# Editing a nanobody against SRP54

The starting design is a 120-residue nanobody that sits against two helices and their connecting loop in isoform 2 of the signal recognition particle subunit SRP54. Every structure and binding outcome described here is computed, and none has been measured.

Target sequence: MVLADLGRKITSALRSLSNATIINEEVLNAMLKEVCTALLEADVNIKLVKQLRENVKSAIDLEEMASGLNKRKMIQHAVFKELVKVKVYQHYESINSVLLSPF

Starting nanobody: QVQLQESGGGLVQAGGSLRLSCAASGSISSIDAMGWYRQAPGKQRELVAHSVSDFGEIYADSVKGRFTISRDNAKNTVYLQMNSLKPEDTAVYYCNARRDYSTYTTISYWGQGTQVTVSS

Modelled complex:
Amino acid sequence: MVLADLGRKITSALRSLSNATIINEEVLNAMLKEVCTALLEADVNIKLVKQLRENVKSAIDLEEMASGLNKRKMIQHAVFKELVKVKVYQHYESINSVLLSPF
Amino acid sequence: QVQLQESGGGLVQAGGSLRLSCAASGSISSIDAMGWYRQAPGKQRELVAHSVSDFGEIYADSVKGRFTISRDNAKNTVYLQMNSLKPEDTAVYYCNARRDYSTYTTISYWGQGTQVTVSS
């Protein structure tokens, strides 16, 4: 692979939250699909990928959240929390650039 | 365990089509994903396509729009429809079945491989 494709694809998925005018379930699911697809393409353990999707969805209650800015930060934080698990369980250091992002 | 039998490889001219099949037998009820990898001489084996249970299909960028994976659960068979074939697609294609038993334990099963040769 010529580029660090995993990190690039995950960063692109997270940027979709920053670009969305309204954060709803459709935007959340689309972003999660992009993150999970990138992880699966990198041969990350399928149970971890499915857990990431479910854990982020469970941690986020879009109906009770405040403004769209808070929603973006809480979603990104939940995703980063799950990506730390991928780094730890899979020894997948290529995601460090995403984890170190100023988001 | 799981046994995989590929078929459908062969020689085809550039721009042509082939359909690969892979039949699975054995302890197949716990398979998380089935799909295809390929290996050209002197290169590392690479993902072509995977059908992942409860998620969908994923494809390598180099084959998107040209290859389609499908799965017949009743026959425990995965298919790879390969259209618009290019000489760069020449490789041995391996069926793969994957069970991720825990968050750090992955079991993969591999077929014997089927040769696909695309002439210019």

Numbering is sequential along each chain, and edited residues are always the binder's. In CDR2, Phe55 lies against target Lys33, Cys36, Leu40 and Arg53. In CDR3, Arg98 forms a salt bridge with target Asp43, and Asp100 hydrogen-bonds to the backbone of target Ile46. Framework Tyr37 and Leu47 meet target Asp43 and Glu41, respectively. Each candidate is built on the best design so far, called the template.

## Asp100 to Leu, Thr103 to Ser and Thr105 to Ser

In CDR3, Asp100 touches target Asn45, Ile46 and Lys47, Thr103 meets target Leu48, and Thr105 grazes target Asn45. The candidate scores far below the template and has no reliable pose. Leucine's side chain cannot accept a hydrogen bond as aspartate's does, which may contribute.

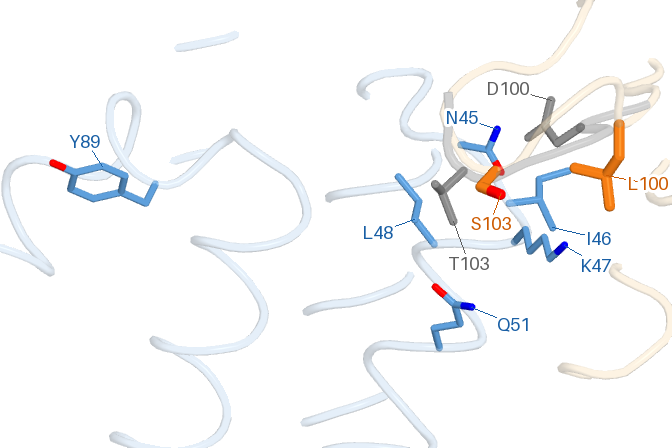
Asp100 to Leu and Thr103 to Ser near target Asn45, Ile46, Lys47 and Leu48, with old side chains gray, new ones orange and target residues blue. In every panel, a dashed line is a polar contact in that particular model; the text goes by what most predictions agree on, which may be fewer bonds.

## Phe55 to Met, Ile58 to Gln and Asp100 to Trp

Phe55 and Ile58 in CDR2 both cover target Leu40, while Asp100 holds the target backbone. Together these edits are predicted to impair binding. The binder cannot be placed with confidence, so the cost cannot be traced to either loop.

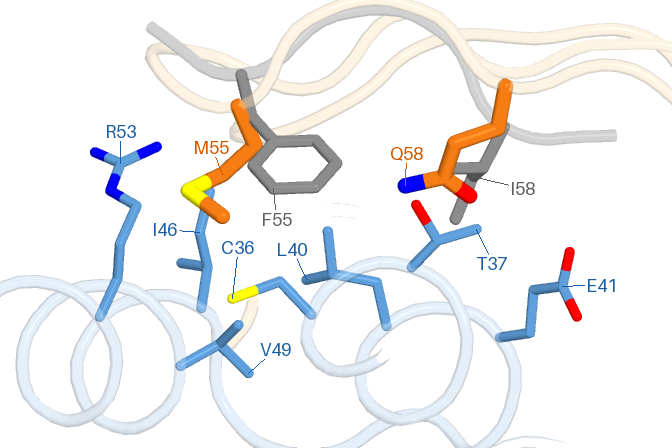
Phe55 to Met and Ile58 to Gln beside target Cys36, Thr37, Leu40 and Arg53.

## Asp54 to Phe and Thr103 to Ile

Asp54 in CDR2 only brushes target Lys50 and Arg53, and Thr103 rests on target Leu48. Making both hydrophobic is expected to enhance affinity, and this candidate becomes the template.

Phe54 lies against target Ile46, Val49 and Lys50, and Ile103 reaches target Lys47, Leu48 and Tyr89, although binder Ser53 loses its backbone hydrogen bond to target Lys50. The gain plausibly comes from burying nonpolar surface, which includes the hydrocarbon stems of lysines.

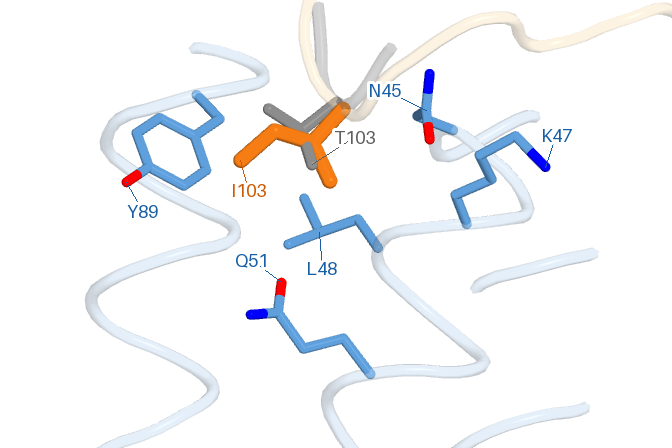
Thr103 to Ile among target Lys47, Leu48 and Tyr89.

## Arg98 to Phe, Tyr101 to Leu and Thr106 to Ile

Within CDR3, Arg98 engages target Asp43 and the Val44 backbone, Tyr101 skims target Lys47, and Thr106 hydrogen-bonds to target Asn45. Predicted binding is greatly impaired, and no dependable pose emerges. The target's loop offers polar partners that phenylalanine and isoleucine probably leave unsatisfied.

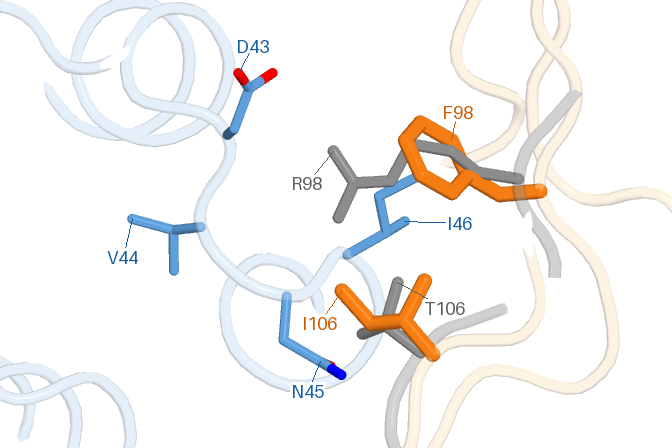
Arg98 to Phe and Thr106 to Ile, laid onto the earlier pose beside target Asp43, Val44, Asn45 and Ile46.

## Phe55 to Met, Ile58 to Asp and Arg99 to Trp

Phe55 contacts target Lys33, Cys36 and Leu40, and Ile58 contacts target Thr37, Leu40 and Glu41. Arg99 in CDR3 has no lasting partner. This candidate scores far above the template, and all three edits are carried forward.

Met55 fits against target Lys33, Cys36, Thr37 and Arg53. Asp58 touches target Lys33 and hydrogen-bonds to target Thr37, to which binder His50 now also bonds. Binder Tyr37 and Arg98 each lose a hydrogen bond, and Trp99 only grazes target Ile46. A flexible methionine and a small polar aspartate may seat CDR2 better on the helix, though no edit is tested alone.

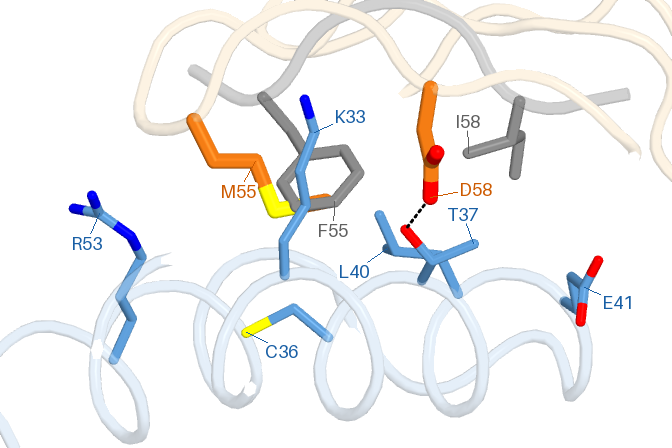
Phe55 to Met and Ile58 to Asp along target Lys33, Cys36, Thr37 and Leu40.

## Phe54 to Lys, Trp99 to Asp, Asp100 to Val and Ile103 to Glu

Phe54 now covers target Ile46, Val49, Lys50 and Arg53, and Asp100 forms salt bridges with target Lys47 and Lys50. Ile103 sits by target Leu48, while Trp99 is peripheral. The edits are expected to reduce affinity sharply, and the pose becomes uncertain. Placing charges on nonpolar surface while removing a paired charge is a likely cause.

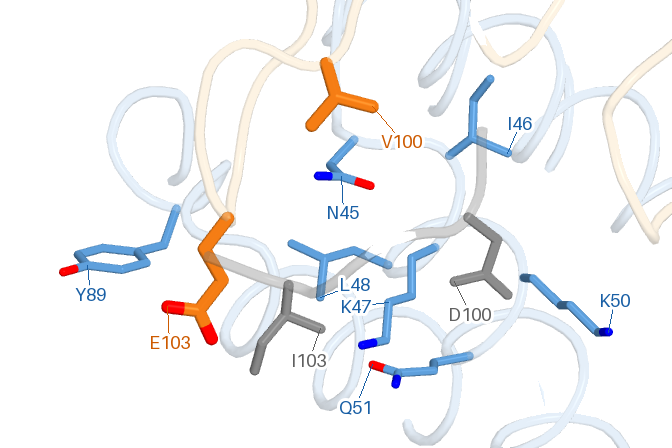
Ile103 to Glu and Asp100 to Val near target Lys47, Leu48, Lys50 and Tyr89.

## Ser53 to Tyr and Ile107 to Glu

Neither Ser53 in CDR2 nor Ile107 in CDR3 touches the target consistently. The candidate scores below the template. The new side chains also lack stable partners, so the contacts do not explain the decline.

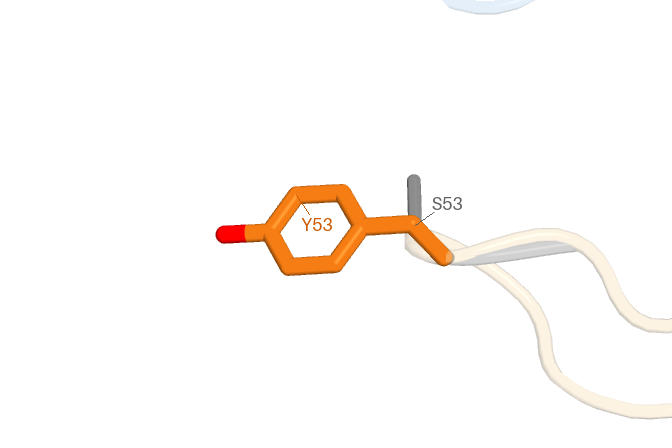
Ser53 to Tyr, with no target residue close enough to draw.

## Asp32 to Glu, Phe54 to Ser and Ile103 to Phe

Asp32 in CDR1 and Phe54 both lean on target Ile46, while Ile103 meets target Lys47, Leu48 and Tyr89. This combination is predicted to impair binding severely. No trustworthy pose results, perhaps because serine is too small and polar to cover the surface beneath Phe54.

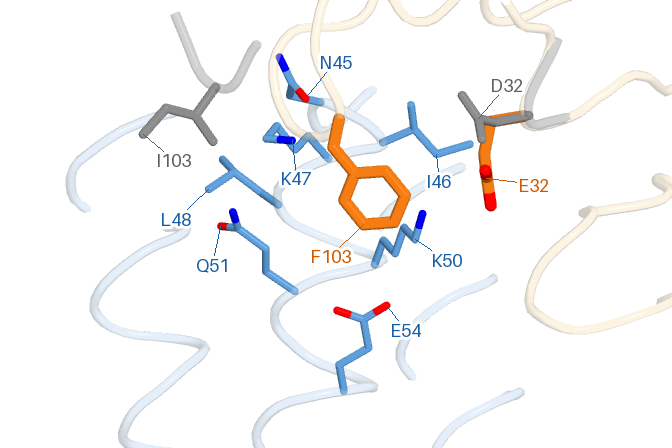
Ile103 to Phe and Asp32 to Glu, laid onto the earlier pose near target Ile46, Lys47 and Leu48.

## Phe54 to Asp and Ile103 to Thr

These edits restore the starting residues where Phe54 covers the patch around target Val49 and Ile103 adjoins target Leu48. The candidate scores far below the template, with no settled pose. The edits adopted since then apparently cannot compensate for losing this pair.

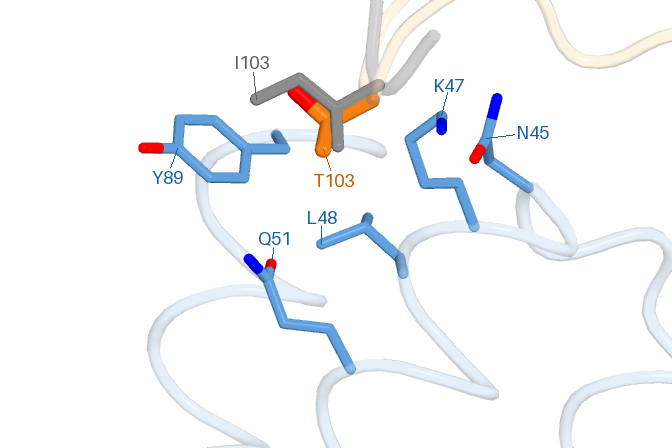
Ile103 to Thr beside target Lys47, Leu48 and Tyr89.

## Phe54 to Ile and Arg98 to Trp

Phe54 spans the helix from target Ile46 to Arg53, and Arg98 bonds to target Asp43 and the Leu40 backbone. A large reduction in affinity is expected, and the binder's placement is unresolved. Tryptophan cannot form the salt bridge, and branched isoleucine may be a poor substitute for a flat ring.

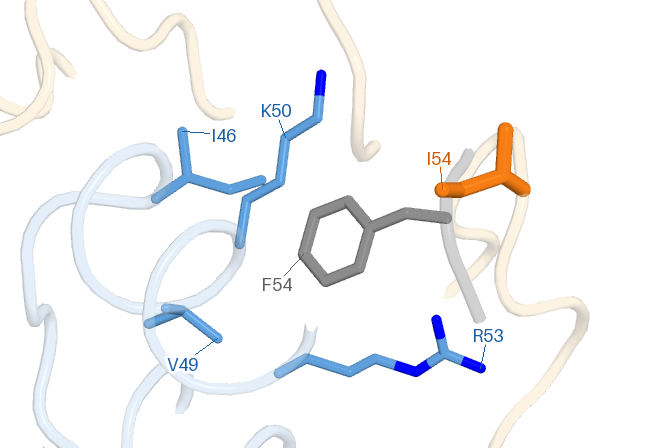
Phe54 to Ile, laid onto the earlier pose against target Ile46, Val49, Lys50 and Arg53.

## Phe54 to Asp, Met55 to Phe, Asp58 to Ile and Ser102 to Asp

CDR2 returns to its starting sequence, replacing Phe54 at target Val49 and both Met55 and Asp58 at target Lys33 and Thr37. In CDR3, the Ser102 backbone bonds to target Asn45. The result scores far below the template.

The pose shifts. Asp54 pairs with target Lys50, Phe55 takes over the patch around target Val49, and Asp102 keeps the backbone bond. Binder positions 50 and 58 both lose their hydrogen bonds to target Thr37, and new salt bridges seem not to make up for the rearrangement.

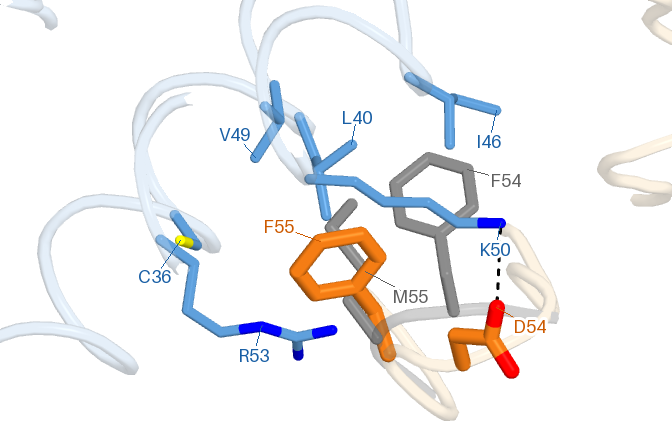
Met55 to Phe and Phe54 to Asp near target Leu40, Val49 and Lys50, with the old binder laid onto the new pose.

## Arg98 to Ile and Thr105 to Val

Arg98 contacts target Leu40, Asp43 and Ile46, and the Thr105 backbone bonds to target Asn45. These nonpolar replacements are predicted to impair binding greatly. Ile98 retains only target Ile46, and Val105 merely brushes target Lys47, suggesting that packing alone cannot replace the lost polar bonds.

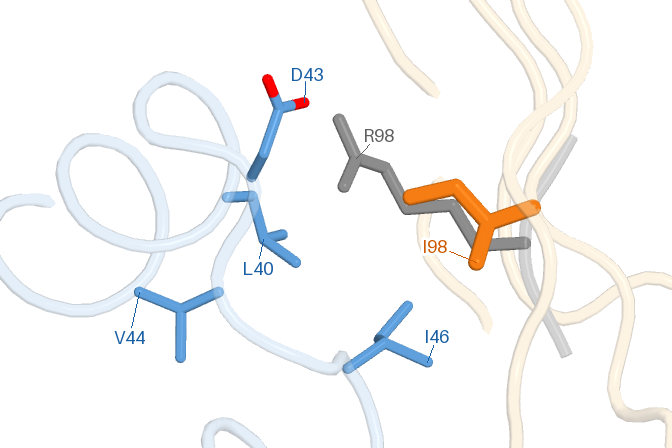
Arg98 to Ile beside target Leu40, Asp43, Val44 and Ile46.

## Trp99 to Tyr, Asp100 to Lys, Ser102 to Ala and Ser108 to Ala

Asp100 pairs with target Lys47 and Lys50, and the Ser102 backbone bonds to target Asn45, whereas Trp99 and Ser108 make little or no contact. Expected affinity is much reduced. Ala102 preserves the backbone bond and Ala108 grazes target Asp43, but Tyr99 and Lys100 find no steady partner. Reversing the charge beside two target lysines is the likeliest cost.

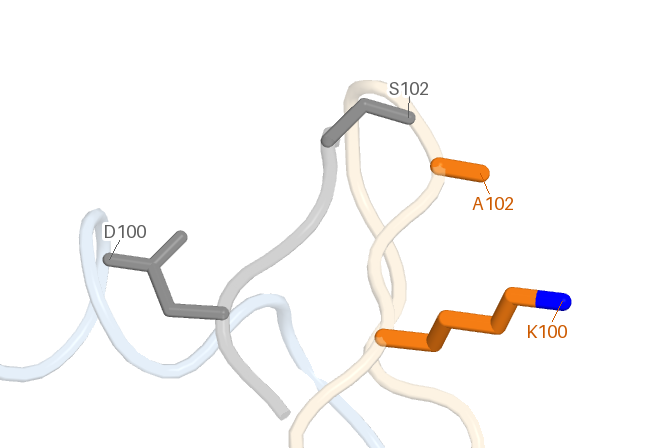
Asp100 to Lys and Ser102 to Ala, with the old binder laid onto the new pose and no target residue near enough to draw.

## His50 to Arg and Asp58 to Thr

Both CDR2 residues hydrogen-bond to target Thr37. With them replaced, the candidate scores far below the template. Arg50 and Thr58 make only glancing contacts, and both bonds disappear. Since the new side chains are also polar, this site seems to depend on their length and geometry.

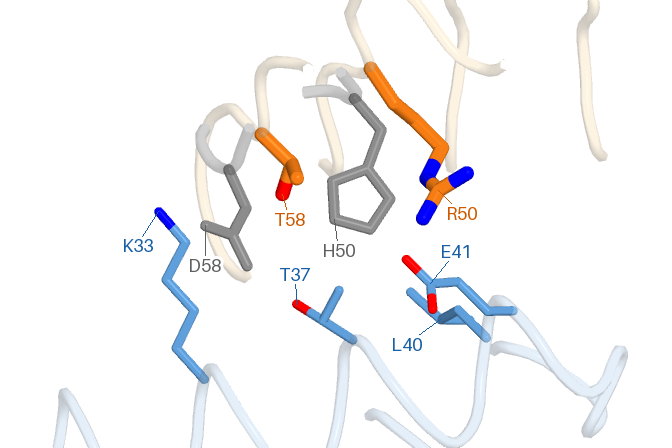
His50 to Arg and Asp58 to Thr facing target Lys33, Thr37, Leu40 and Glu41.

## Ala33 to Ile, Ser53 to Tyr and Ile107 to Glu

Ala33 in CDR1 scarcely reaches target Ile46, and Ser53 and Ile107 have no stable contacts. The candidate scores about level with the template, which is retained. Ile33 meets target Leu40 and Ile46, Tyr53 rests on target Lys50, and Glu107 remains unengaged. These gains may be offset as binder His50 and Arg98 lose packing against target Leu40, and binder Phe54 against target Ile46.

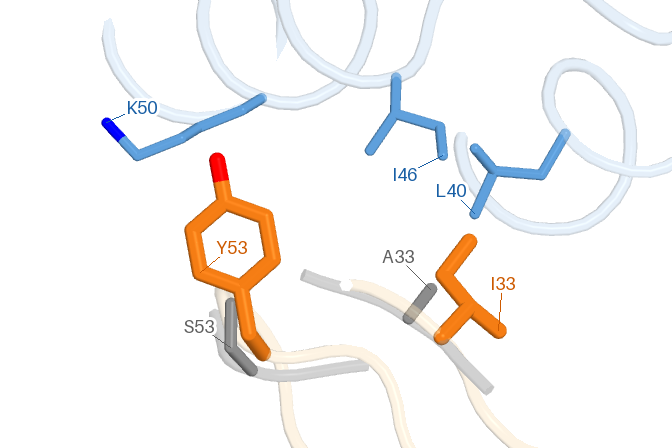
Ala33 to Ile and Ser53 to Tyr with target Leu40, Ile46 and Lys50.

## Ala33 to Ile, Ser53 to Tyr, Tyr101 to Gly and Ile103 to Gly

The same edits at positions 33 and 53 now accompany two glycines in CDR3, where Tyr101 lacks a steady partner and Ile103 touches target Lys47, Leu48 and Tyr89. This set is predicted to improve binding and becomes the template.

Ile33 again meets target Leu40 and Ile46, and Tyr53 meets target Lys50. Gly103 hardly touches the target, but binder Asp100 gains a hydrogen bond to target Asn45, and framework Tyr37 gains one to target Glu41. The glycines may let CDR3 settle more favorably, although their effect cannot be separated from that of keeping Ile107. A bulky residue at position 103 is evidently dispensable here.

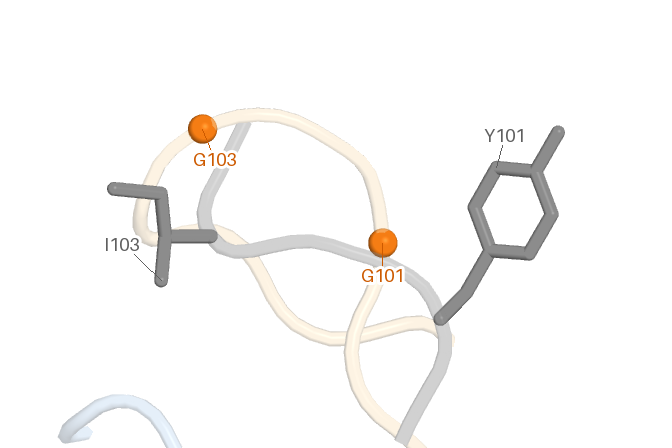
Ile103 to Gly and Tyr101 to Gly, with the old binder laid onto the new pose and no target residue within drawing distance.

## Ile33 to Leu, Tyr53 to Asn, Phe54 to Ser and Asp100 to Tyr

Ile33, Tyr53 and Phe54 together cover target Leu40, Ile46, Val49 and Lys50. Asp100 bonds to target Asn45 and the Ile46 and Lys47 backbone. The candidate scores far below the template and lacks a credible pose, probably because it gives up both aromatic packing and the carboxylate's bonds.

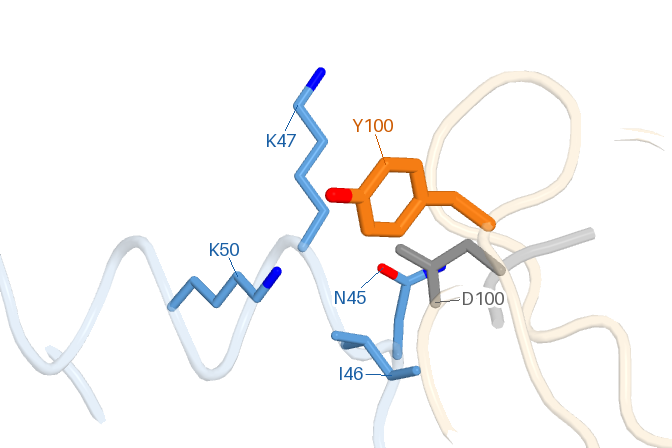
Asp100 to Tyr near target Asn45, Ile46, Lys47 and Lys50.

## Val52 to Gln and Phe54 to Ile

In CDR2, Val52 rests on target Leu40 and Phe54 on the patch around target Val49. The pair of edits is expected to reduce affinity greatly. No pose is reliable, but a polar amide beside leucine and the missing ring could each weaken the packing.

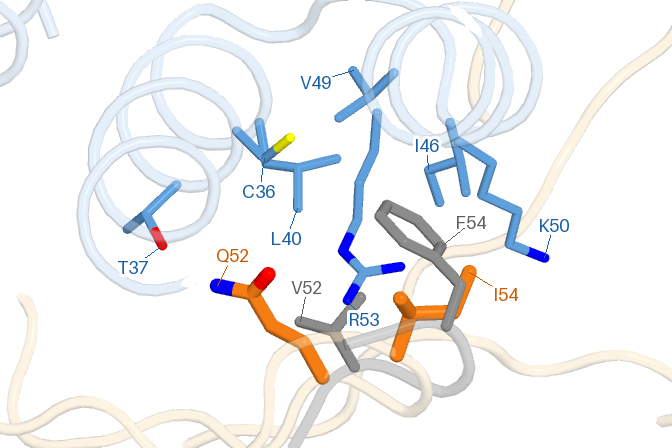
Phe54 to Ile and Val52 to Gln near target Leu40, Ile46, Val49 and Lys50.

## The final design and what the target favors

The best design is the candidate that adds Ala33 to Ile, Ser53 to Tyr, Tyr101 to Gly and Ile103 to Gly, while inheriting Phe54, Met55, Asp58 and Trp99. It scores far above the starting design, and its interface is predicted with confidence.

Final nanobody: QVQLQESGGGLVQAGGSLRLSCAASGSISSIDIMGWYRQAPGKQRELVAHSVYFMGEDYADSVKGRFTISRDNAKNTVYLQMNSLKPEDTAVYYCNARWDGSGYTTISYWGQGTQVTVSS

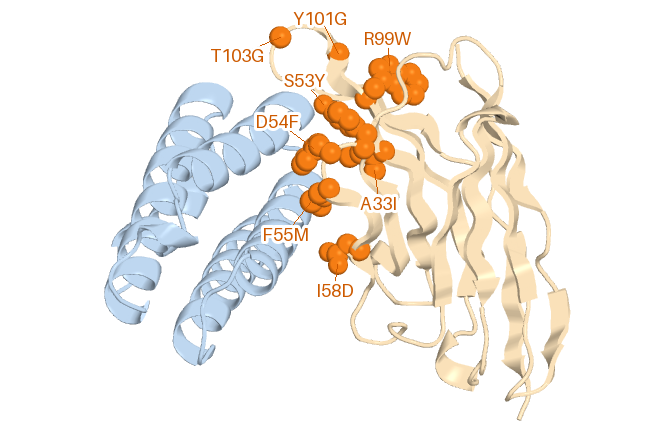
The final complex, with the target pale blue, the binder pale orange and side chains that differ from the start as orange spheres.

The predictions favor nonpolar cover over target Leu40, Ile46, Val49 and the stem of Lys50. The binder supplies this with an aromatic ring at position 54, supported by Ile33, Val52 and Tyr53. Around target Lys33 and Thr37, they favor a flexible Met55 with His50 and Asp58 as hydrogen-bond partners. At the target's loop they favor matched charges: binder Arg98 for target Asp43, and binder Asp100 for target Asn45, Lys47 and the backbone at the start of the helix. Binder positions 101 and 103 can be as small as glycine.

The predictions disfavor smaller or charged replacements for Phe54, hydrophobic replacements for Arg98, loss of the Asp100 carboxylate, and disruption of the hydrogen bonds to target Thr37. Every candidate with such a change scores below its template, although edits always come in groups, so the weight of any single position remains an inference.